The target is a cupin type-2 domain-containing protein from Haloferax.

Target sequence: MSDSRPEPVVKRSADIEYEAVGAADGMSKGVLVSEADGAPNFAIRRFVLDSGASVPKHTNEVEHEQYVLSGRYVVGIGDEEYEVEAGDSLLIPAGVVHWYRNESDEEGSFLCAVPNGDDAIELAGDADA

Starting binder sequence: SMFKRRILREFQEFLEGAAKIPDLKLAYEVALQKFKALNREVKANEDLSKKEKREVRRELQDMMNKFADMLEEMQRQQ

Modelled complex:
Amino acid sequence: MSDSRPEPVVKRSADIEYEAVGAADGMSKGVLVSEADGAPNFAIRRFVLDSGASVPKHTNEVEHEQYVLSGRYVVGIGDEEYEVEAGDSLLIPAGVVHWYRNESDEEGSFLCAVPNGDDAIELAGDADA
Amino acid sequence: SMFKRRILREFQEFLEGAAKIPDLKLAYEVALQKFKALNREVKANEDLSKKEKREVRRELQDMMNKFADMLEEMQRQQ
Repeated sequence: MSDSRPEPVVKRSADIEYEAVGAADGMSKGVLVSEADGAPNFAIRRFVLDSGASVPKHTNEVEHEQYVLSGRYVVGIGDEEYEVEAGDSLLIPAGVVHWYRNESDEEGSFLCAVPNGDDAIELAGDADA
Repeated sequence: SMFKRRILREFQEFLEGAAKIPDLKLAYEVALQKFKALNREVKANEDLSKKEKREVRRELQDMMNKFADMLEEMQRQQ
């Protein structure tokens, strides 16, 4: 066998470690599967937006594909605002300014896929999301 | 309310000072830290309703977003 594919991985939800996102108030990130697990092309992360969470404007070097898992919150992308809810999908293109606001009484959450690759380049800060 | 006015004035004055920092990345970072600290004060306030807290936090974010816009414009002029 000359195939060097990584071993299969299953991670249990209870074992995912969440860390506060430094560029935000009330957002945390859990890395689900990533290059560290042998994923060759992209990572999947889960973000949690607490009730009242506020993530000011920022940019990322790579695009973010998102799927909303729970809640209802506002996402600013470029000059437009979008209210999103569970089941919605988003594309935030590389280099495009965006922000989040969860004004509801409930937690929000989304999956986020990002390509493996270069470090983010930001206006002033890097929010990961 | 007097609490809301103080919070917003305090942030405005802080941002005016931060705008003088030549290092734009540092300017954003110090503003972000103040933004987070004021949000913690709003969350801990015992007199405001949930709706009032939401309004103050929205205004804080709008101010931070405008500050980020200003920094981005300054960066393009460099």

All structures and outcomes described here are computational predictions, and none has been tested experimentally.

Trial 1 applies Tyr28Phe+Lys50Ser to the starting binder, the initial working design. Tyr28, on helix 2, hydrogen-bonds to the target's Lys57 backbone and touches its Ala124; Lys50, on helix 3, pairs with target Asp105. The variant is flagged as probably far looser than the working design. Phe28 contacts target residues 123–125 but lacks the bonding hydroxyl, Ser50 makes no steady contact, and binder Arg57 releases target Asp25 and Gly52. Any of these losses could contribute.

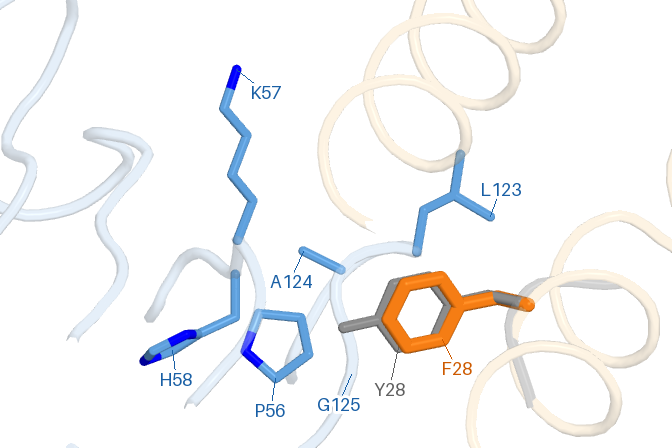
Tyr28Phe near target Lys57 and Ala124, with the old side chain gray, the new one orange and target residues blue. These views use one predicted model apiece and draw its polar contacts as dashes; the text follows the consensus of the predictions, so the two can differ.

Trial 2 makes Met64Phe+Asp69Pro on helix 3, where Met64 rests against target Pro56 and Asp69 forms a salt bridge with target Lys57. Predicted binding strength is far lower than for the working design. The binder cannot be placed reliably, but proline removes the charge and plausibly distorts the helix.

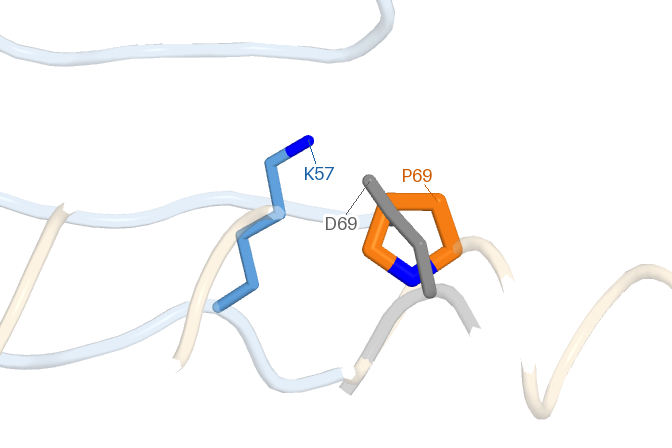
Asp69Pro beside target Lys57.

Trial 3 introduces Asn65Glu+Gln75Trp, also on helix 3. Asn65 hydrogen-bonds to the target's Lys57 backbone, while Gln75 only grazes target Leu123. What the pair produces, in the prediction, is much weaker binding. The binding geometry is uncertain; glutamate may be unable to replace the amide as a hydrogen-bond donor.

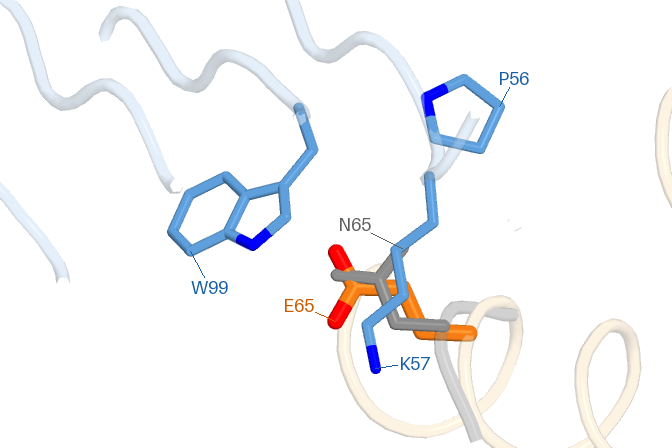
Asn65Glu with target Pro56, Lys57 and Trp99.

Trial 4, Tyr28Val+Glu72Asp, replaces the tyrosine bonded to the target's Lys57 backbone and shortens a helix 3 glutamate lying against target Leu123. This variant is probably looser than the working design. Both new residues touch target Leu123, and Val28 also meets target Ala124, so the missing hydrogen bond is a likely cost.

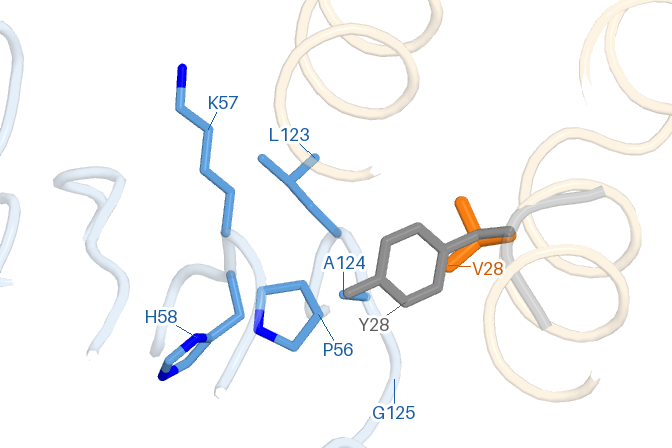
Tyr28Val near target Lys57, Leu123 and Ala124.

Trial 5 tests Leu32Glu+Ala68Glu. Leu32, on helix 2, sits against target Ala23 and Pro56, and Ala68, on helix 3, brushes target Lys57 and Leu123. Modelled binding seems far weaker than for the working design. No dependable arrangement emerges, though burying a carboxylate against alanine and proline would probably be unfavorable.

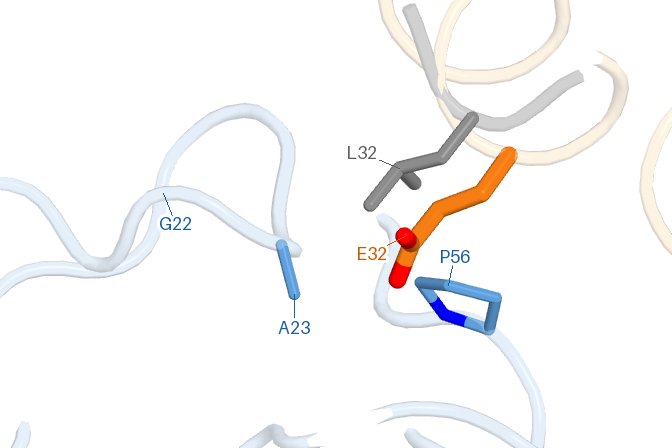
Leu32Glu with target Gly22, Ala23 and Pro56.

Trial 6 combines Arg57Pro+Asn65Asp. Binder Arg57, on helix 3, pairs with target Asp25 and bonds to the target's Gly52 backbone; Asn65 bonds to the backbone of target Lys57. The expected result is much weaker binding. The model leaves the binder's position unsettled. Both mutations remove hydrogen-bond donors, and proline may also bend the helix.

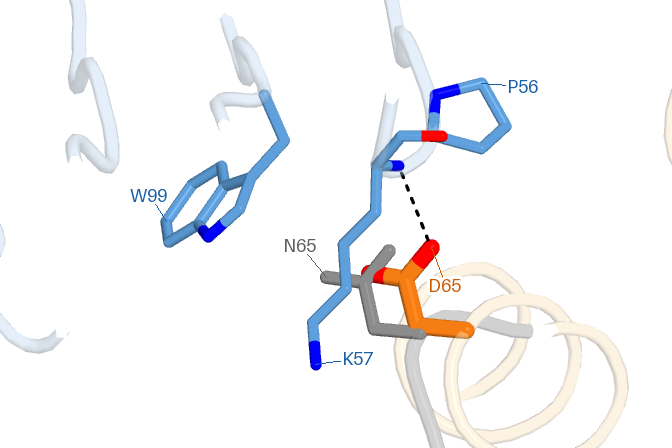
Asn65Asp with target Pro56, Lys57 and Trp99.

Trial 7 makes Leu32Met+Gln61His. Leu32 contacts target Ala23 and Pro56, while Gln61, on helix 3, hydrogen-bonds to the target's strands at Ser54, Arg101 and the backbones of Val55 and Tyr100. The variant is flagged as probably tighter and becomes the working design. Met32 keeps leucine's partners. His61 retains the bond to target Ser54 and lies against it and target Val55 and Arg101. The ring's fit may outweigh the lost hydrogen bonds, although neither mutation is tested alone.

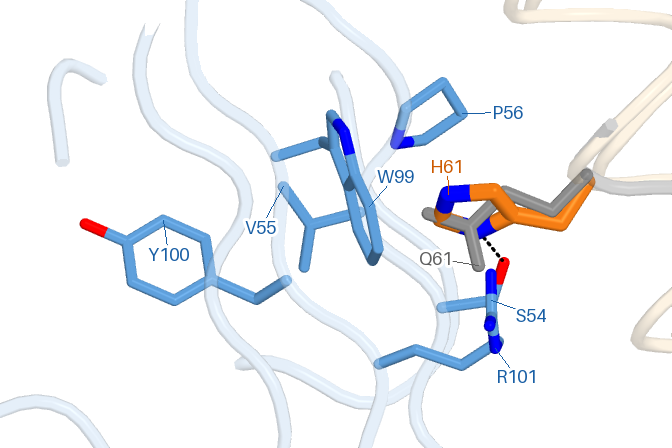
Gln61His among target Ser54, Val55, Tyr100 and Arg101.

Trial 8 introduces Tyr28Ile+Asp62Gln. Tyr28 bonds to the target's Lys57 backbone and touches its Leu123 and Ala124; Asp62, on helix 3, pairs with target Arg101. Computed binding strength falls far below that of the working design. The new contacts are uncertain, but losing both the hydroxyl and the negative charge could explain the drop.

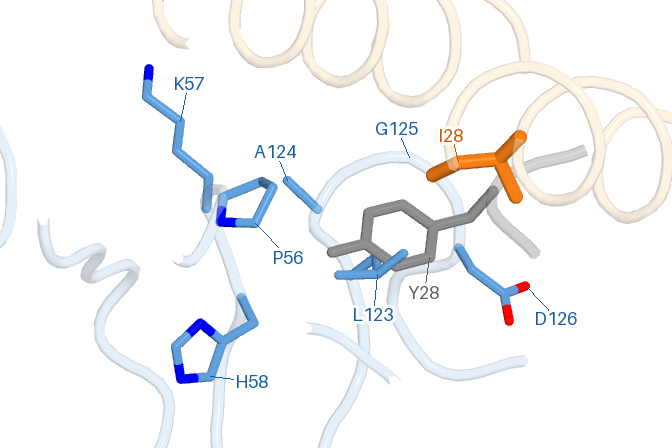
Tyr28Ile near target Lys57, Leu123 and Ala124.

Trial 9, Met32Phe+Lys50Tyr, changes the methionine against target Ala23 and Pro56 and the lysine paired with target Asp105. What these mutations produce is much weaker predicted binding. The complex is not modelled with confidence. A rigid ring may crowd position 32, and tyrosine cannot keep the salt bridge.

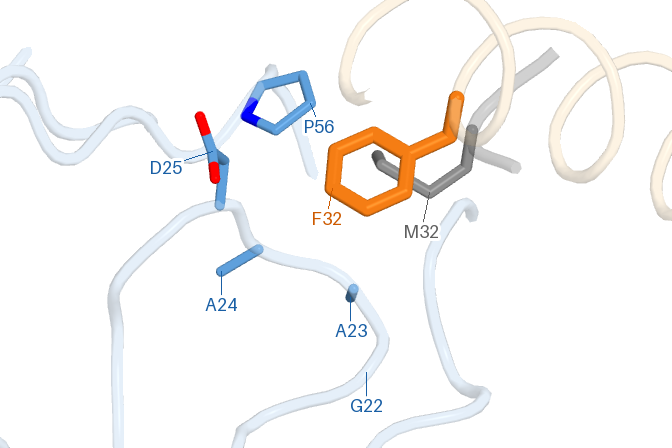
Met32Phe beside target Ala23, Ala24 and Pro56.

Trial 10 tests His61Trp+Asp62Ser. His61 contacts target Ser54, Val55 and Arg101, and Asp62 pairs with that same arginine. The variant is probably far looser than the working design. Trp61 touches the target's Ser54, Pro56, Trp99 and Arg101 and bonds to its Val55 backbone, whereas Ser62 has no lasting partner. The larger ring apparently either fits poorly or fails to offset the lost salt bridge.

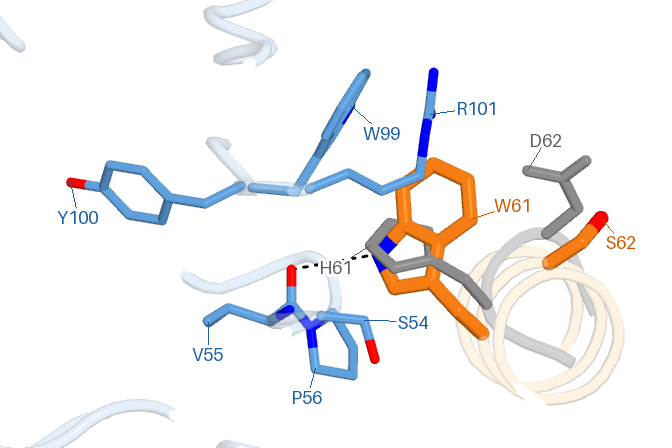
His61Trp+Asp62Ser with target Ser54, Val55, Trp99 and Arg101.

Trial 11 applies Lys36Ala+Arg57Gly. Lys36, on helix 2, bonds to the target's Gly22 backbone, and Arg57 engages target Asp25 and Gly52. Predicted affinity is far lower than for the working design. Neither replacement holds a steady contact, and binder His61 loses its packing against target Ser54 and Val55. Arg57 may help seat helix 3, which glycine could also destabilize.

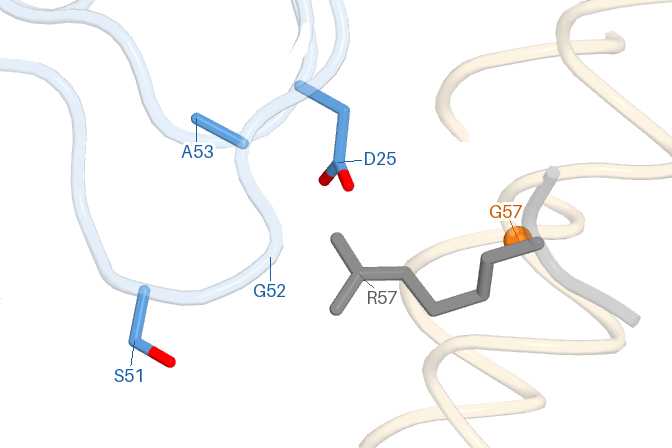
Arg57Gly near target Asp25, Ser51 and Gly52.

Trial 12 makes Glu72Ser+Gln75Lys near the end of helix 3, where neither residue currently has a steady target contact. The pair produces tighter predicted binding and is carried forward. Ser72 touches target Ala124 and bonds to its backbone, while Lys75 finds no consistent partner. Binder His61 trades its bond to target Ser54 for bonds to target Val55 and Arg101, and binder Lys50 loses its salt bridge. A small, neutral hydroxyl may suit this backbone better than glutamate does.

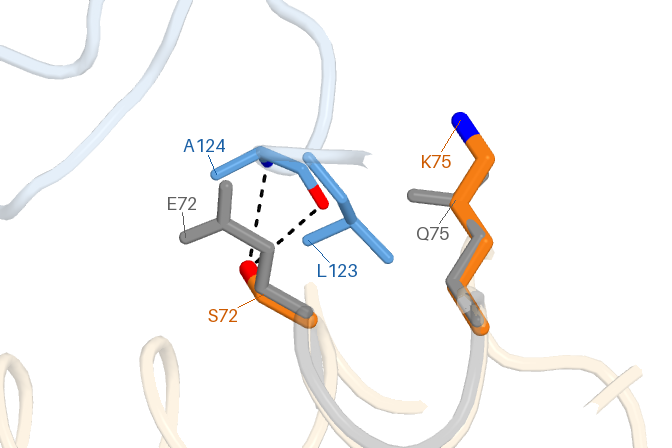
Glu72Ser+Gln75Lys with target Leu123 and Ala124.

Trial 13 introduces Arg57Lys+His61Arg. Arg57 links target Asp25 and Gly52, and His61 now nestles among target Ser54, Val55, Pro56, Trp99 and Arg101. The variant is flagged as probably much looser than the working design. Its placement is unreliable. Lysine may not reproduce arginine's spread of hydrogen bonds, and Arg61 would bring a like charge toward target Arg101.

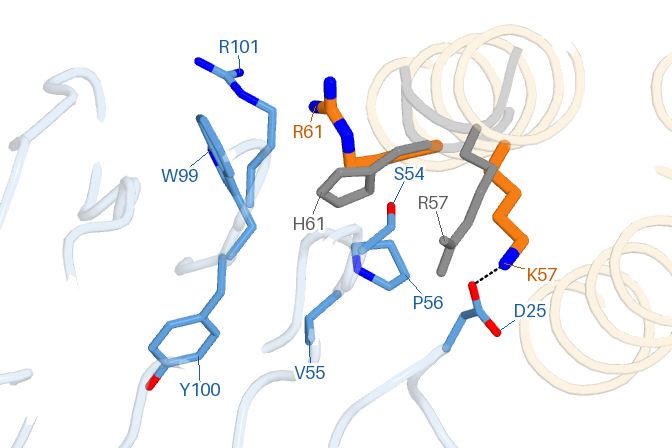
Arg57Lys+His61Arg with target Asp25, Ser54, Trp99 and Arg101.

Trial 14 combines Tyr28Glu+Met64Phe. Tyr28 bonds to the target's Lys57 backbone and touches its Leu123; Met64 leans on target Pro56. Modelled binding strength seems far lower than for the working design. Phe64 still meets the proline, Glu28 bonds to the backbones of target Ala124 and Gly125, and binder Lys25 gains a backbone bond to that glycine. These bonds may not replace tyrosine's, or phenylalanine may fit poorly at 64.

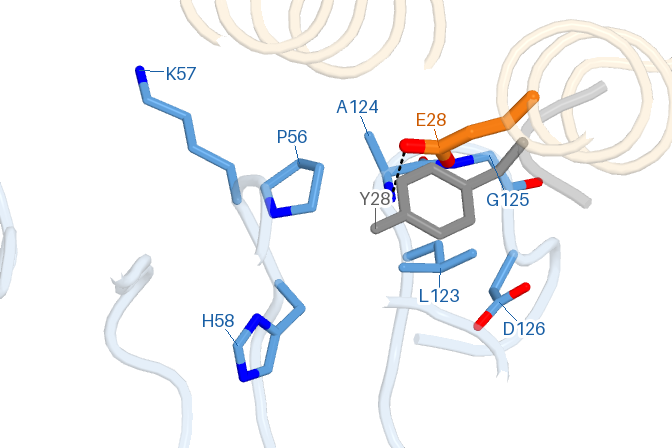
Tyr28Glu near target Lys57, Ala124 and Gly125.

Trial 15 tests Met32Leu+Lys36Leu. Met32 touches target Ala23 and Pro56, and Lys36 bonds to the target's Gly22 backbone and touches its Ala24. What results is tighter computed binding, and both mutations enter the working design. Leu32 keeps the same partners, Leu36 lies against target Ala24 and Asp25, and binder Phe35 also reaches that aspartate. Binder Arg54 and Arg58 lose salt bridges to target Asp105 and Glu103, respectively. Better nonpolar packing along the target's alanine-bearing loop plausibly compensates.

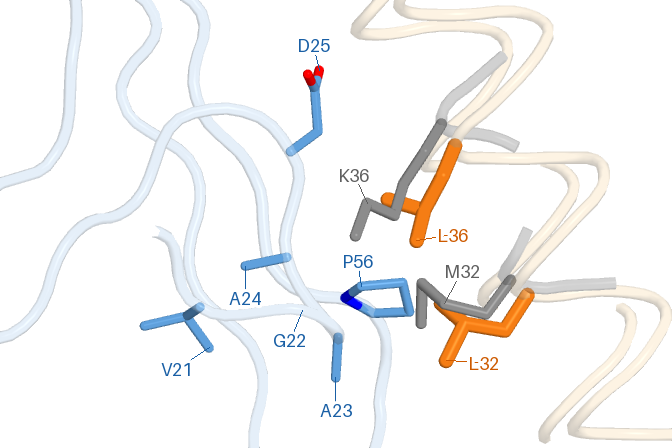
Met32Leu+Lys36Leu beside target Gly22, Ala23, Ala24, Asp25 and Pro56.

Trial 16 applies Asn39His+Arg58Val. Asn39, on helix 2, touches target Asp25, and Arg58, on helix 3, lies against target Arg101. The variant is probably looser than the working design. His39 bonds to target Asp25 and touches target Ser54, Val58 contacts target Arg101 and Glu103, and binder Arg40 gains a salt bridge, while binder Phe35 and Arg54 lose some earlier contacts. These mixed changes do not explain the outcome.

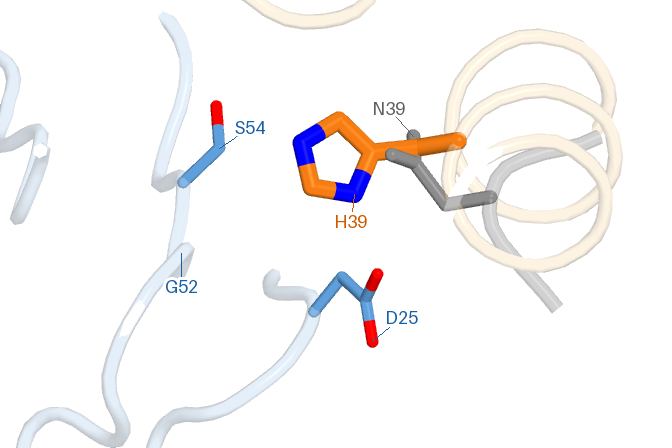
Asn39His with target Asp25, Gly52 and Ser54.

Trial 17 makes Pro22Lys+Lys75Ala. Pro22, in a binder loop, has no steady target contact, while Lys75 now pairs with target Asp126. Predicted binding strength seems level with the working design, which is kept. Neither new residue engages the target consistently, suggesting that this salt bridge contributes little.

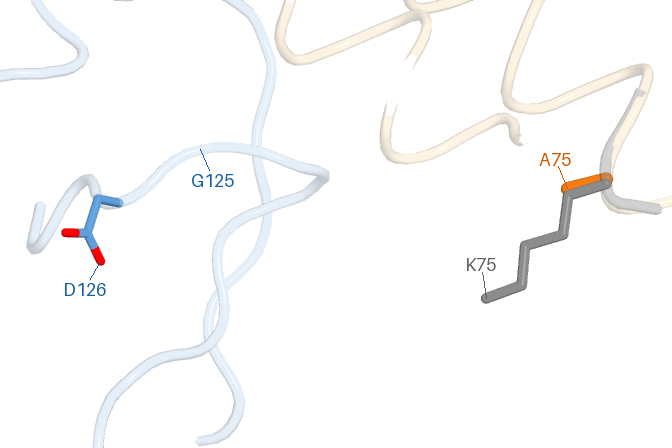
Lys75Ala near target Gly125 and Asp126.

The best design overall is that of trial 15, which differs from the start by Lys36Leu+Gln61His+Glu72Ser+Gln75Lys. It is predicted to bind far more tightly than the start, with a confidently modelled interface.

Final binder sequence: SMFKRRILREFQEFLEGAAKIPDLKLAYEVALQKFLALNREVKANEDLSKKEKREVRRELHDMMNKFADMLSEMKRQQ

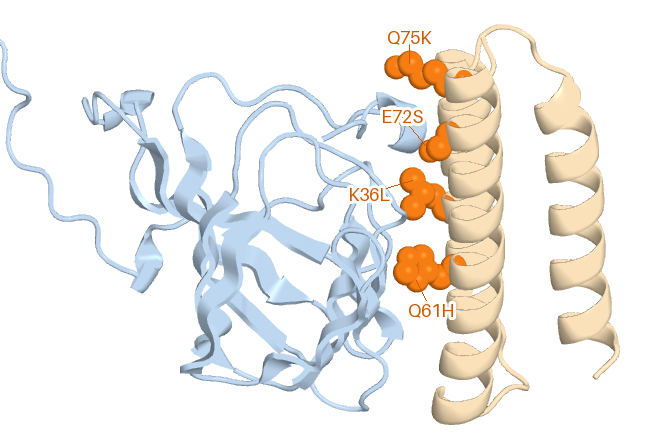
The final complex, with the target pale blue, the binder pale orange and side chains that differ from the start as orange spheres.

The predictions favor a binder that combines compact packing with hydrogen bonds to the target's backbone, although paired mutations leave individual contributions uncertain. On helix 2, they favor Tyr28 bonding to target Lys57, leucine or methionine at 32 against target Ala23 and Pro56, and leucine at 36 against target Ala24 and Asp25. On helix 3, they favor Arg57 linking target Asp25 and Gly52, histidine at 61 against the target's strands, Met64 on target Pro56 and Asn65 at the target's Lys57 backbone. Binder Asp62 and Asp69 complement target Arg101 and Lys57. Serine appears suitable at 72, although its backbone bond does not persist in the final model, and the charge at 75 seems dispensable.

The predictions disfavor variants that replace Tyr28, Arg57 or Asp62, put proline or glycine at the tested helix 3 positions, place acids at 32 or 65, or carry phenylalanine at 32 or 64 or tryptophan or arginine at 61. New contacts alone do not ensure tighter predicted binding.